Designing an antibody against a bacterial STAS domain protein

The binder covers a helical face of a bacterial STAS domain-containing protein, along with part of the acidic tail near its C-terminus. All structures and effects described here come from computation, and none has been measured.

Target sequence: MQVNKSESKWLVVIEDQDNKLGLINMIRHLDKVVSELEMSKIPNLLLEIDLAKLNSANSELIAKFVELQSILVRTDGRLNVINANPELKSSFDVVMLDKIIPIQYVGQEDPGEDGYAYDDYELPDDGDDE

Starting antibody Fv: VH: EVKLVESGGGLVKLGGSLKLSCAASGFTLSKYQMSWVRQTPEKRLELVAAINKDGSKTYYPDTVKGLFTISRDNAKNTLYLQMSRLKSEDTALYYCTRGGKGILGLRDYDYWGQGTSVTVSS VL: DIVLTQSTSSLSASLGDRVTITCRASQDVLIAISWYQQRPDGTVKLLIYYLAFLESGVPSRFSGSGSGTDYSLTITNLEQEDIATYFCQQNGPGPPITFGGGTKLEIK

Folding the sequences together gives this model.
């Protein structure tokens, strides 16, 4: 995992070796990024996470992306996920991640300028609608 | 300023009926899902009714289904809860709550009233 | 229904402390966790939604984390105004929204 920093943009790049070391090790590295951002409070920071080399994701990794976005939004920044393998879409859709974080899949256009938004909660069907 | 004010609580006999009201101000009610959440004497929080923006769909847990009816009058900016055949288990503080931003069950309740107390006596 | 267990019902801490309040779900709630503060006067305020996002006006000393079945609310630099009961809530897809039993936080 490489982290490239500039004054207004950080780029996190997942590498082939990260897949071999497993998701636990990626999460530990992202924990360090979370801590660093909490301490530095850099305003208007764009954080991009390049997932071109990521083979799989789990809910713990996804939760780290949500934590990063929550920190960045507080200082008027944002998190973008780029170069995601389309095979990851099912994992991200289960938690509606694209409603919270802009995700660019390989071979697709950017999600747009609006960033993220929540939709209205749909009331559950209780089945006893007599 | 967003404000929710509940009224209509009180002491009611077992098997009785009561209608709660929630006056909303500082926002347009028709743009939000609304709910009633009660806090029992044991301090547990329970959702008891929810209603979508136009009132076309409602939700009730099994404990109160067929007994409670949520409704809204968007022109009056008011939410209602009609309670029937009240049981001792329905004794609680009843909060009117506004649904916040939500997706696929990510409903939060971003504003709460102060609650109205309902006591069901034998 | 999904049961949320806050194993600690009451917690005492000192001003300036870091405290962590836990919430365990009976099944995976897909990070769909919110946290509420109920003050002693009964007023209820949304603190955190969608795992980690702070509601407007909530101090940055509050944070949320977790995944799967295990979630937590962390408060740093504890202040007198943080005396309250804290509830977790799940709103994952499916059956009704449920709340944890609450954790009462007191300042020594």
């Amino acid at each position: 995992m490489q982290v490239n920093k500039s004054e207004s943009k950080w780029l996190v790049v997942i590498e082939d070796q990260d897949n071999k070391l497993g998701l636990i090790n990626m999460i530990r590295h992202l924990d360090k990024v979370v801590s660093e951002l909490e301490m530095s409070k850099i305003p208007n920071l764009l954080l991009e996470i390049d997932l071109a080399k990521l083979n799989s994701a789990n809910s713990e990794l996804i939760a780290k992306f949500v934590e990063l976005q929550s920190i960045l939004v507080r200082t008027d920044g944002r998190l973008n996920v780029i170069n995601a393998n389309p095979e990851l879409k099912s994992s991200f859709d289960v938690v509606m991640l694209d409603k919270i974080i802009p995700i660019q899949y390989v071979g697709q256009e950017d999600p747009g300028e609006d960033g993220y938004a929540y939709d209205d909660y749909e009331l559950p069907d209780d089945g006893d609608d007599e | 300023e967003v404000k929710l004010v509940e009224s209509g609580g009180g002491l009611v006999k077992l098997g009785g009926s009561l209608k709660l009201s929630c006056a909303a101000s500082g926002f347009t009610l028709s743009k939000y899902q609304m709910s009633w959440v009660r806090q029992t004497p044991e301090k547990r929080l329970e959702l008891v009714a929810a209603i979508n923006k136009d009132g076309s769909k409602t939700y009730y847990p099994d404990t109160v289904k067929g007994l409670f009816t949520i409704s809204r009058d968007n022109a009056k900016n008011t939410l209602y809860l009609q309670m029937s055949r009240l049981k001792s288990e329905d004794t609680a503080l009843y909060y009117c709550t506004r649904g916040g931003k939500g997706i696929l069950g990510l409903r939060d309740y971003d504003y709460w009233g102060q609650g109205t107390s309902v006591t069901v006596s034998s | 229904d999904i049961v949320l267990t806050q194993s600690t019902s009451s917690l005492s801490a000192s001003l300036g402390d870091r405290v962590t309040i836990t919430c365990r779900a009976s099944q995976d709630v897909l990070i769909a966790i919110s946290w509420y503060q109920q003050r002693p006067d009964g007023t209820v305020k949304l603190l955190i939604y969608y795992l980690a996002f702070l509601e407007s006006g909530v101090p940055s000393r509050f944070s949320g984390s977790g995944s799967g079945t295990d979630y937590s609310l962390t408060i740093t630099n504890l202040e007198q105004e943080d005396i309250a009961t804290y509830f977790c809530q799940q709103n994952g897809p499916g059956p009704p929204i449920t709340f944890g039993g609450g954790t009462k936080l007191e300042i020594k």

H: and L: mark the antibody's heavy and light chains, and residues without a prefix belong to the target. Numbering runs sequentially along each chain. Each variant is compared with the baseline, the best design so far.

1. What does L:F53G do to CDR-L2, where the phenylalanine lies against V66, Q69, S70 and I100? The variant ranks far lower, and no reliable pose emerges. Glycine removes the whole ring and loosens the backbone, probably costing the loop an anchor on the helical face.

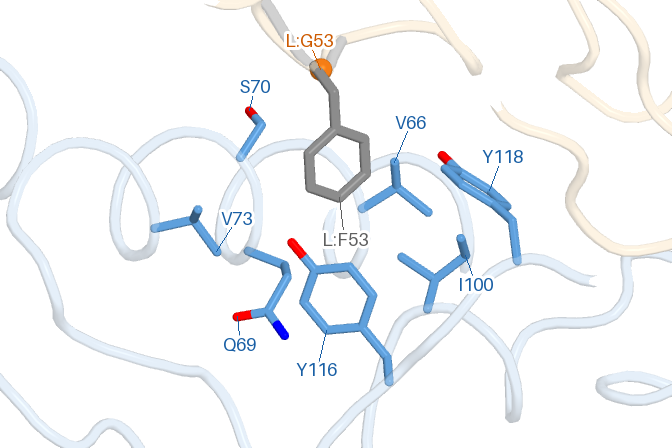
L:F53G laid onto the earlier design's pose near V66, Q69, S70 and I100, with close-ups showing old side chains in gray, new ones in orange and target residues in blue. Only one of the repeated predictions is pictured each time, with dashes for its possible hydrogen bonds; some don't hold up in repeat predictions, and the text doesn't count them.

2. How does H:G105E fare at a CDR-H3 position with no consistent target contact? The swap is predicted to be harmless but no improvement. The glutamate only grazes D120, perhaps too lightly for their like charges to matter, and H:N52 loses touch with L123.

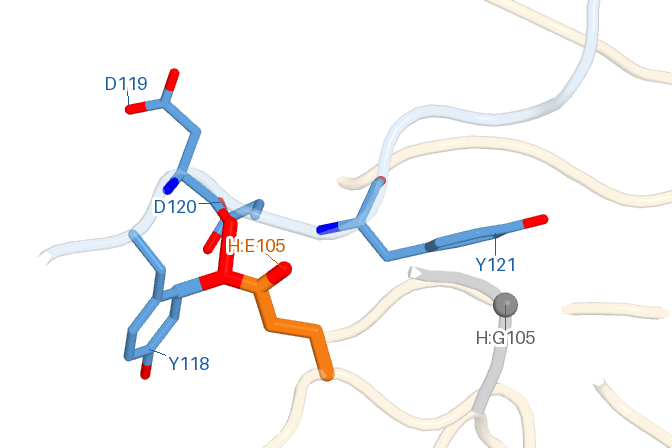
H:G105E near Y118, D119, D120 and Y121, with the old binder laid onto the new pose.

3. Does side-chain shape matter in L:I31L, where the CDR-L1 isoleucine rests on A63 and V95? This variant is expected to be a stronger binder and becomes the baseline. Leucine keeps those partners and reaches I62, while L:L30 settles against V95 and L:S67 against S59. Branching farther from the backbone seems to suit this hydrophobic patch.

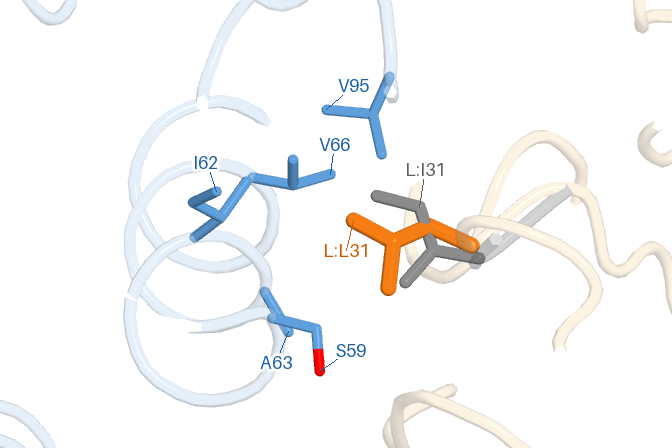
L:I31L with S59, I62, A63, V66 and V95.

4. What follows from L:L54A, which shortens a CDR-L2 leucine lying against R74? The ranking hardly moves, and the baseline stays. Alanine just brushes R74, so the leucine's contact with this long, flexible side chain probably contributes little.

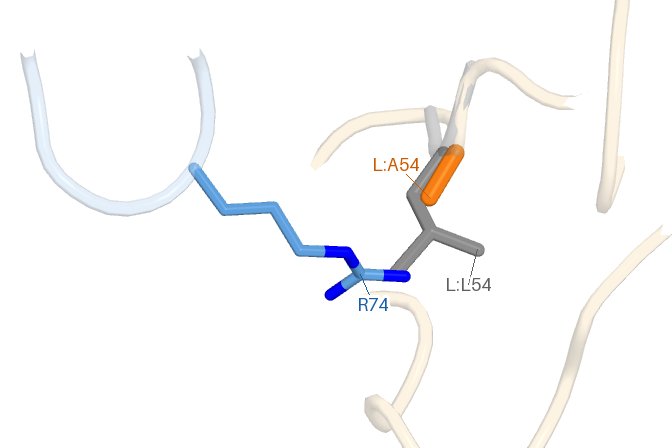
L:L54A beside R74.

5. What happens when H:Y59K, L:L30I and L:P95K come together? The tyrosine contacts P124 and D126, the leucine V94 and V95, and the proline P124. The combination is predicted to bind much more weakly. L:I30 keeps the same partners, but H:K59 moves to L123 and L:K95 finds no lasting contact. The salt bridge from H:K53 to D120 and the hydrogen bond from H:K57 to the L123 backbone also disappear. Losing the rings around P124 may outweigh any attraction between lysines and the acidic tail, though no single swap can be blamed.

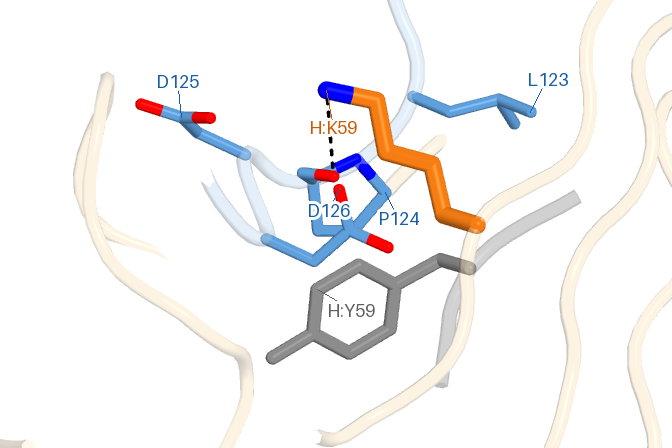
H:Y59K with L123, P124, D125 and D126.

6. What is the effect of L:L51G, at a CDR-L2 leucine that sits on A63 and V66? It is predicted to be very harmful, and the complex has no dependable pose. As at L:F53, glycine likely leaves a hydrophobic gap over V66 and makes the loop more flexible.

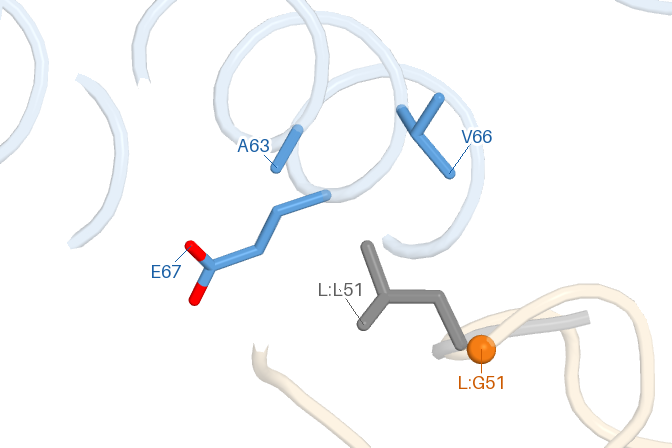
L:L51G with A63, V66 and E67.

7. How does the tail respond to H:K57L, given that this CDR-H2 lysine lies along L123 and hydrogen-bonds to its backbone? The variant ranks far below the baseline. Leucine makes no stable contact and the pose shifts: H:K53 trades its salt bridge with D120 for one with D129, H:Q33 loses its hydrogen bond to the Y121 backbone, and H:Y59 leaves P124. The cost may come from this particular rearrangement more than from the lysine's own bond.

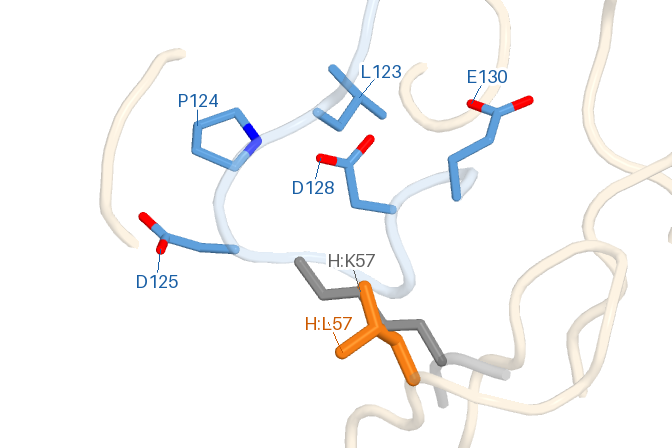
H:K57L with L123, P124, D125, D128 and E130.

8. What does L:A32F bring to a CDR-L1 position where alanine has no regular contact with the target? Tighter binding is predicted, and the swap joins L:I31L in the baseline. The ring lies against V95 and M96, and L:P93 now meets M96 too, although L:L30 loses V94. Phenylalanine appears to cover hydrophobic surface that alanine cannot reach.

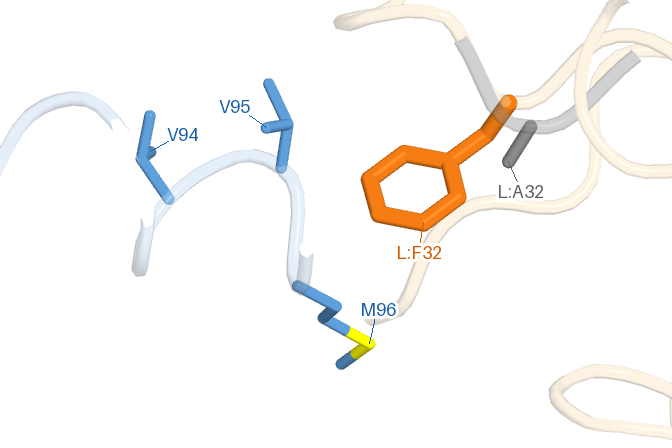
L:A32F with V94, V95 and M96.

9. Does H:L104P make a difference, replacing a CDR-H3 leucine that only skims M96? The variant ranks about level and is not carried forward. Proline rests on Y118, while H:K57 loses its hydrogen bond to L123, so gain and loss may cancel.

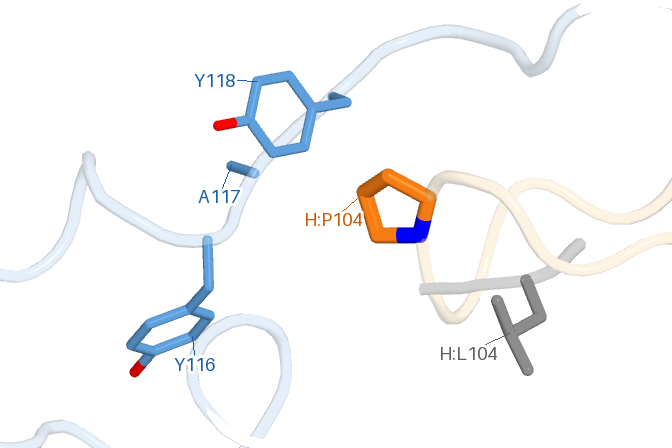
H:L104P near Y116, A117 and Y118, with the old binder laid onto the new pose.

10. What about H:K57T, which puts a small polar residue in place of the lysine that contacts L123 and bonds to its backbone? This swap is predicted to be neutral, leaving the baseline as it is. Threonine grazes G127 and the pose shifts, breaking the links from H:Q33 to the Y121 backbone, H:K53 to D120 and H:Y59 to D126. The lysine therefore looks dispensable here. Leucine, tried on an earlier baseline, causes similar losses, and the contacts do not explain the different outcomes.

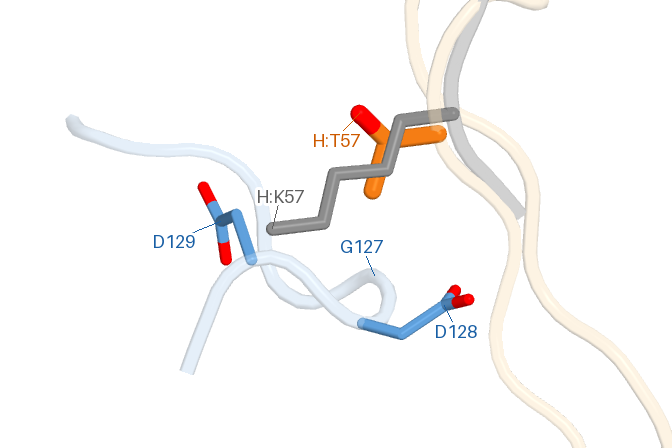
H:K57T near G127, D128 and D129, with the old binder laid onto the new pose.

11. How does a positive charge fare in H:L106R, where the CDR-H3 leucine lightly touches Y121? Predicted binding is essentially unchanged, and the swap is not kept. Arginine brushes Y118, Y121, D126 and G127 without forming a salt bridge, and H:K57 lets go of L123. Merely placing a charge near the acidic tail seems to earn little.

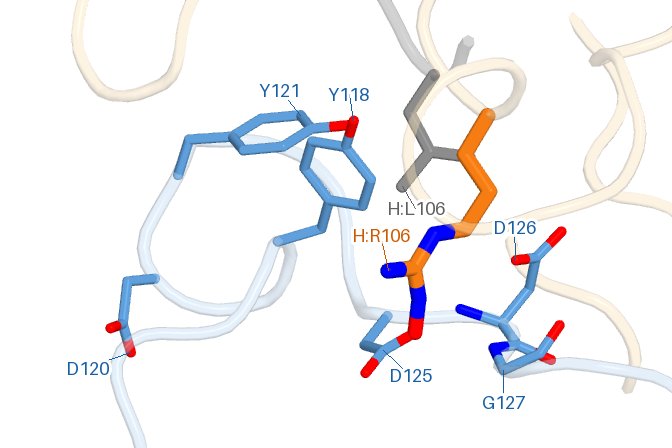
H:L106R with Y118, Y121, D126 and G127.

12. What changes with L:F53L, now that the ring spans V66, Q69, S70, V73 and I100? The variant is expected to be a weaker binder. Leucine holds V66, S70 and I100 but gives up Q69 and V73. Together with the glycine result, this suggests that the site rewards a broad side chain as well as a hydrophobic one.

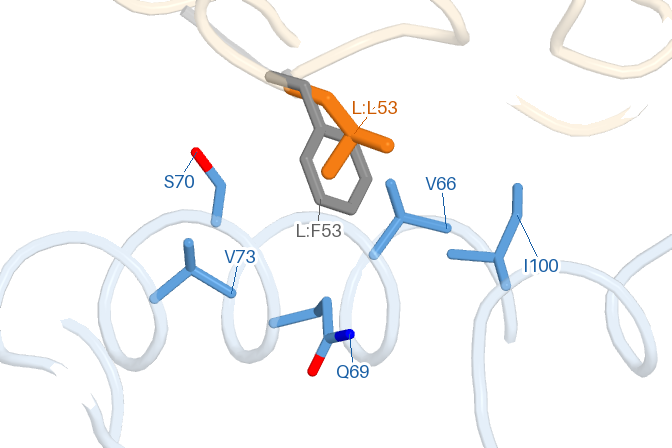
L:F53L with V66, Q69, S70, V73 and I100.

13. Where does L:F32W lead, enlarging the ring that rests on V95 and M96? It ranks lower, so phenylalanine stays. Tryptophan keeps both partners and adds a hydrogen bond to the V95 backbone, while H:K65 gains a salt bridge with D126. These contacts do not account for the drop, though the larger ring may fit less comfortably.

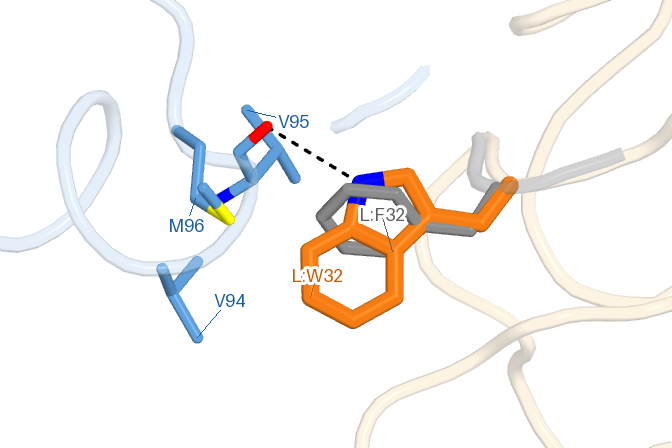
L:F32W with V94, V95 and M96.

14. What comes of L:Y50F, at a CDR-L2 tyrosine that contacts V66 and I100 and hydrogen-bonds to the V95 backbone? Much weaker binding is predicted. The ring still meets V66 and I100, but the bond goes with the hydroxyl. H:Q33 and H:K57 also lose their bonds to the tail backbone, despite new contacts with V94, P124 and D125 elsewhere. The hydroxyl probably helps fix the light chain's position on the target.

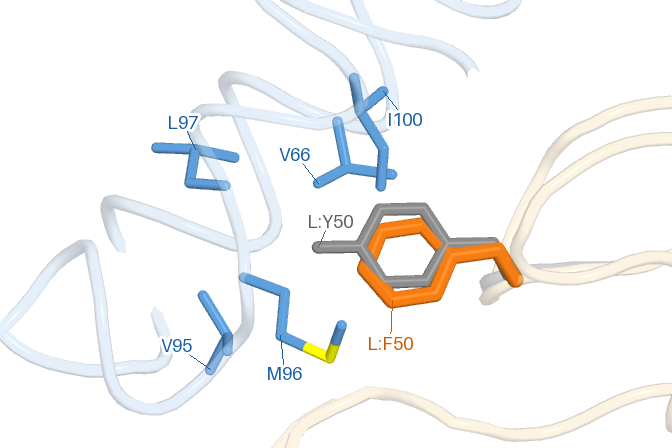
L:Y50F with V66, V95, M96, L97 and I100.

15. How do H:L104P, H:G105E and H:L106G act together in CDR-H3? The leucines graze M96 and Y121 respectively, and the glycine has no consistent partner. The variant ranks higher, and all three swaps enter the baseline. H:P104 nestles against M96 and Y121, H:I103 gains M96, H:E105 skims Y118 and E122, and H:G106 has no stable contact. The backbone hydrogen bonds made by H:Q33 and H:K57 are lost, as is the salt bridge from H:K53 to D120. A reshaped loop may fit M96 better. The first two swaps are each neutral alone and the third is untested alone, so the credit belongs to the combination.

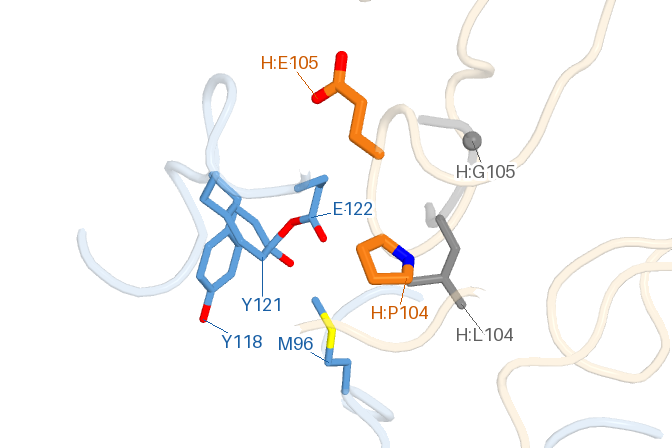
H:L104P and H:G105E with M96, Y118, Y121 and E122.

16. What results from combining H:T58V, H:R107K and L:L30Y? The threonine brushes L123, the arginine contacts E122 and P124 and bonds to the E122 backbone, and the leucine grazes V94 and V95. The set is predicted to be harmless, with no gain, and the baseline stands. H:V58 lightly touches L123, P124 and D126, while H:K107 keeps only a faint contact with P124. L:Y30 sits more firmly on V94 and V95, and H:Q33 regains its bond to the Y121 backbone. These gains may offset the lost arginine contacts.

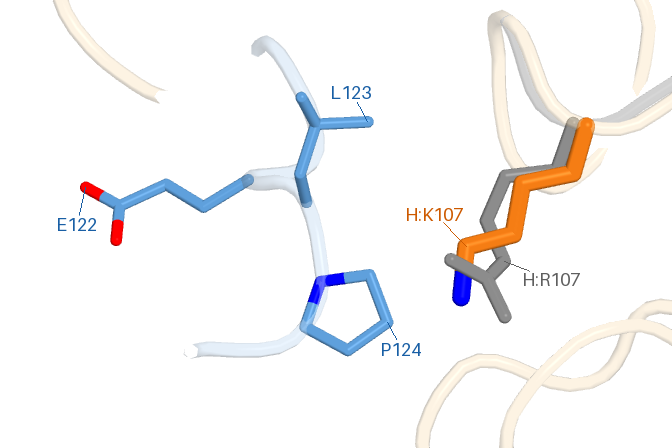
H:R107K with E122, L123 and P124.

The best design overall is variant 15, carrying L:I31L, L:A32F, H:L104P, H:G105E and H:L106G. It ranks far above the starting antibody, and its interface is predicted with confidence.

Final sequence: VH: EVKLVESGGGLVKLGGSLKLSCAASGFTLSKYQMSWVRQTPEKRLELVAAINKDGSKTYYPDTVKGLFTISRDNAKNTLYLQMSRLKSEDTALYYCTRGGKGIPEGRDYDYWGQGTSVTVSS VL: DIVLTQSTSSLSASLGDRVTITCRASQDVLLFISWYQQRPDGTVKLLIYYLAFLESGVPSRFSGSGSGTDYSLTITNLEQEDIATYFCQQNGPGPPITFGGGTKLEIK

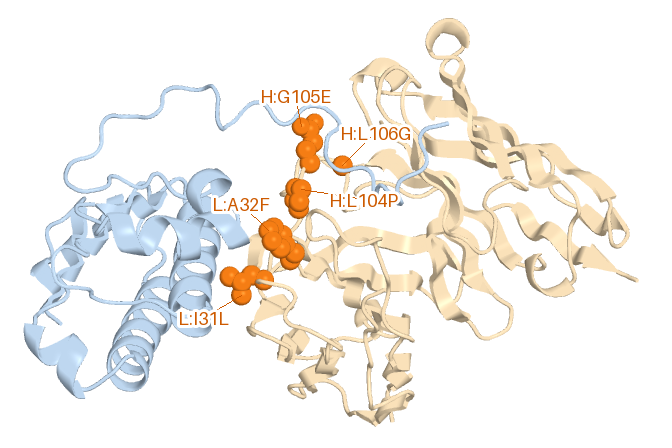
The whole final complex, with the target in pale blue, the binder in pale orange and side chains that differ from the start as orange spheres.

The predictions favor a binder whose light chain closely covers the hydrophobic surface formed by I62, A63, V66, V95, M96 and I100. CDR-L2 carries much of this interface, with a tyrosine at L:50 to bond to the V95 backbone, a leucine at L:51 over A63 and V66, and a phenylalanine at L:53 reaching Q69 and V73. In CDR-L1, the preferred residues are leucine at L:31 and phenylalanine at L:32. In CDR-H3, proline, glutamate and glycine at H:104 to H:106 are favored as a set, with H:I103 and the proline against M96.

The predictions argue against glycine at L:51 or L:53, leucine at L:53 or H:57, tryptophan at L:32, removal of the L:Y50 hydroxyl, and the combination of H:Y59K, L:L30I and L:P95K. The contact with R74 and several polar links to the tail appear negotiable, and an added charge or hydrogen bond does not by itself raise a design's ranking.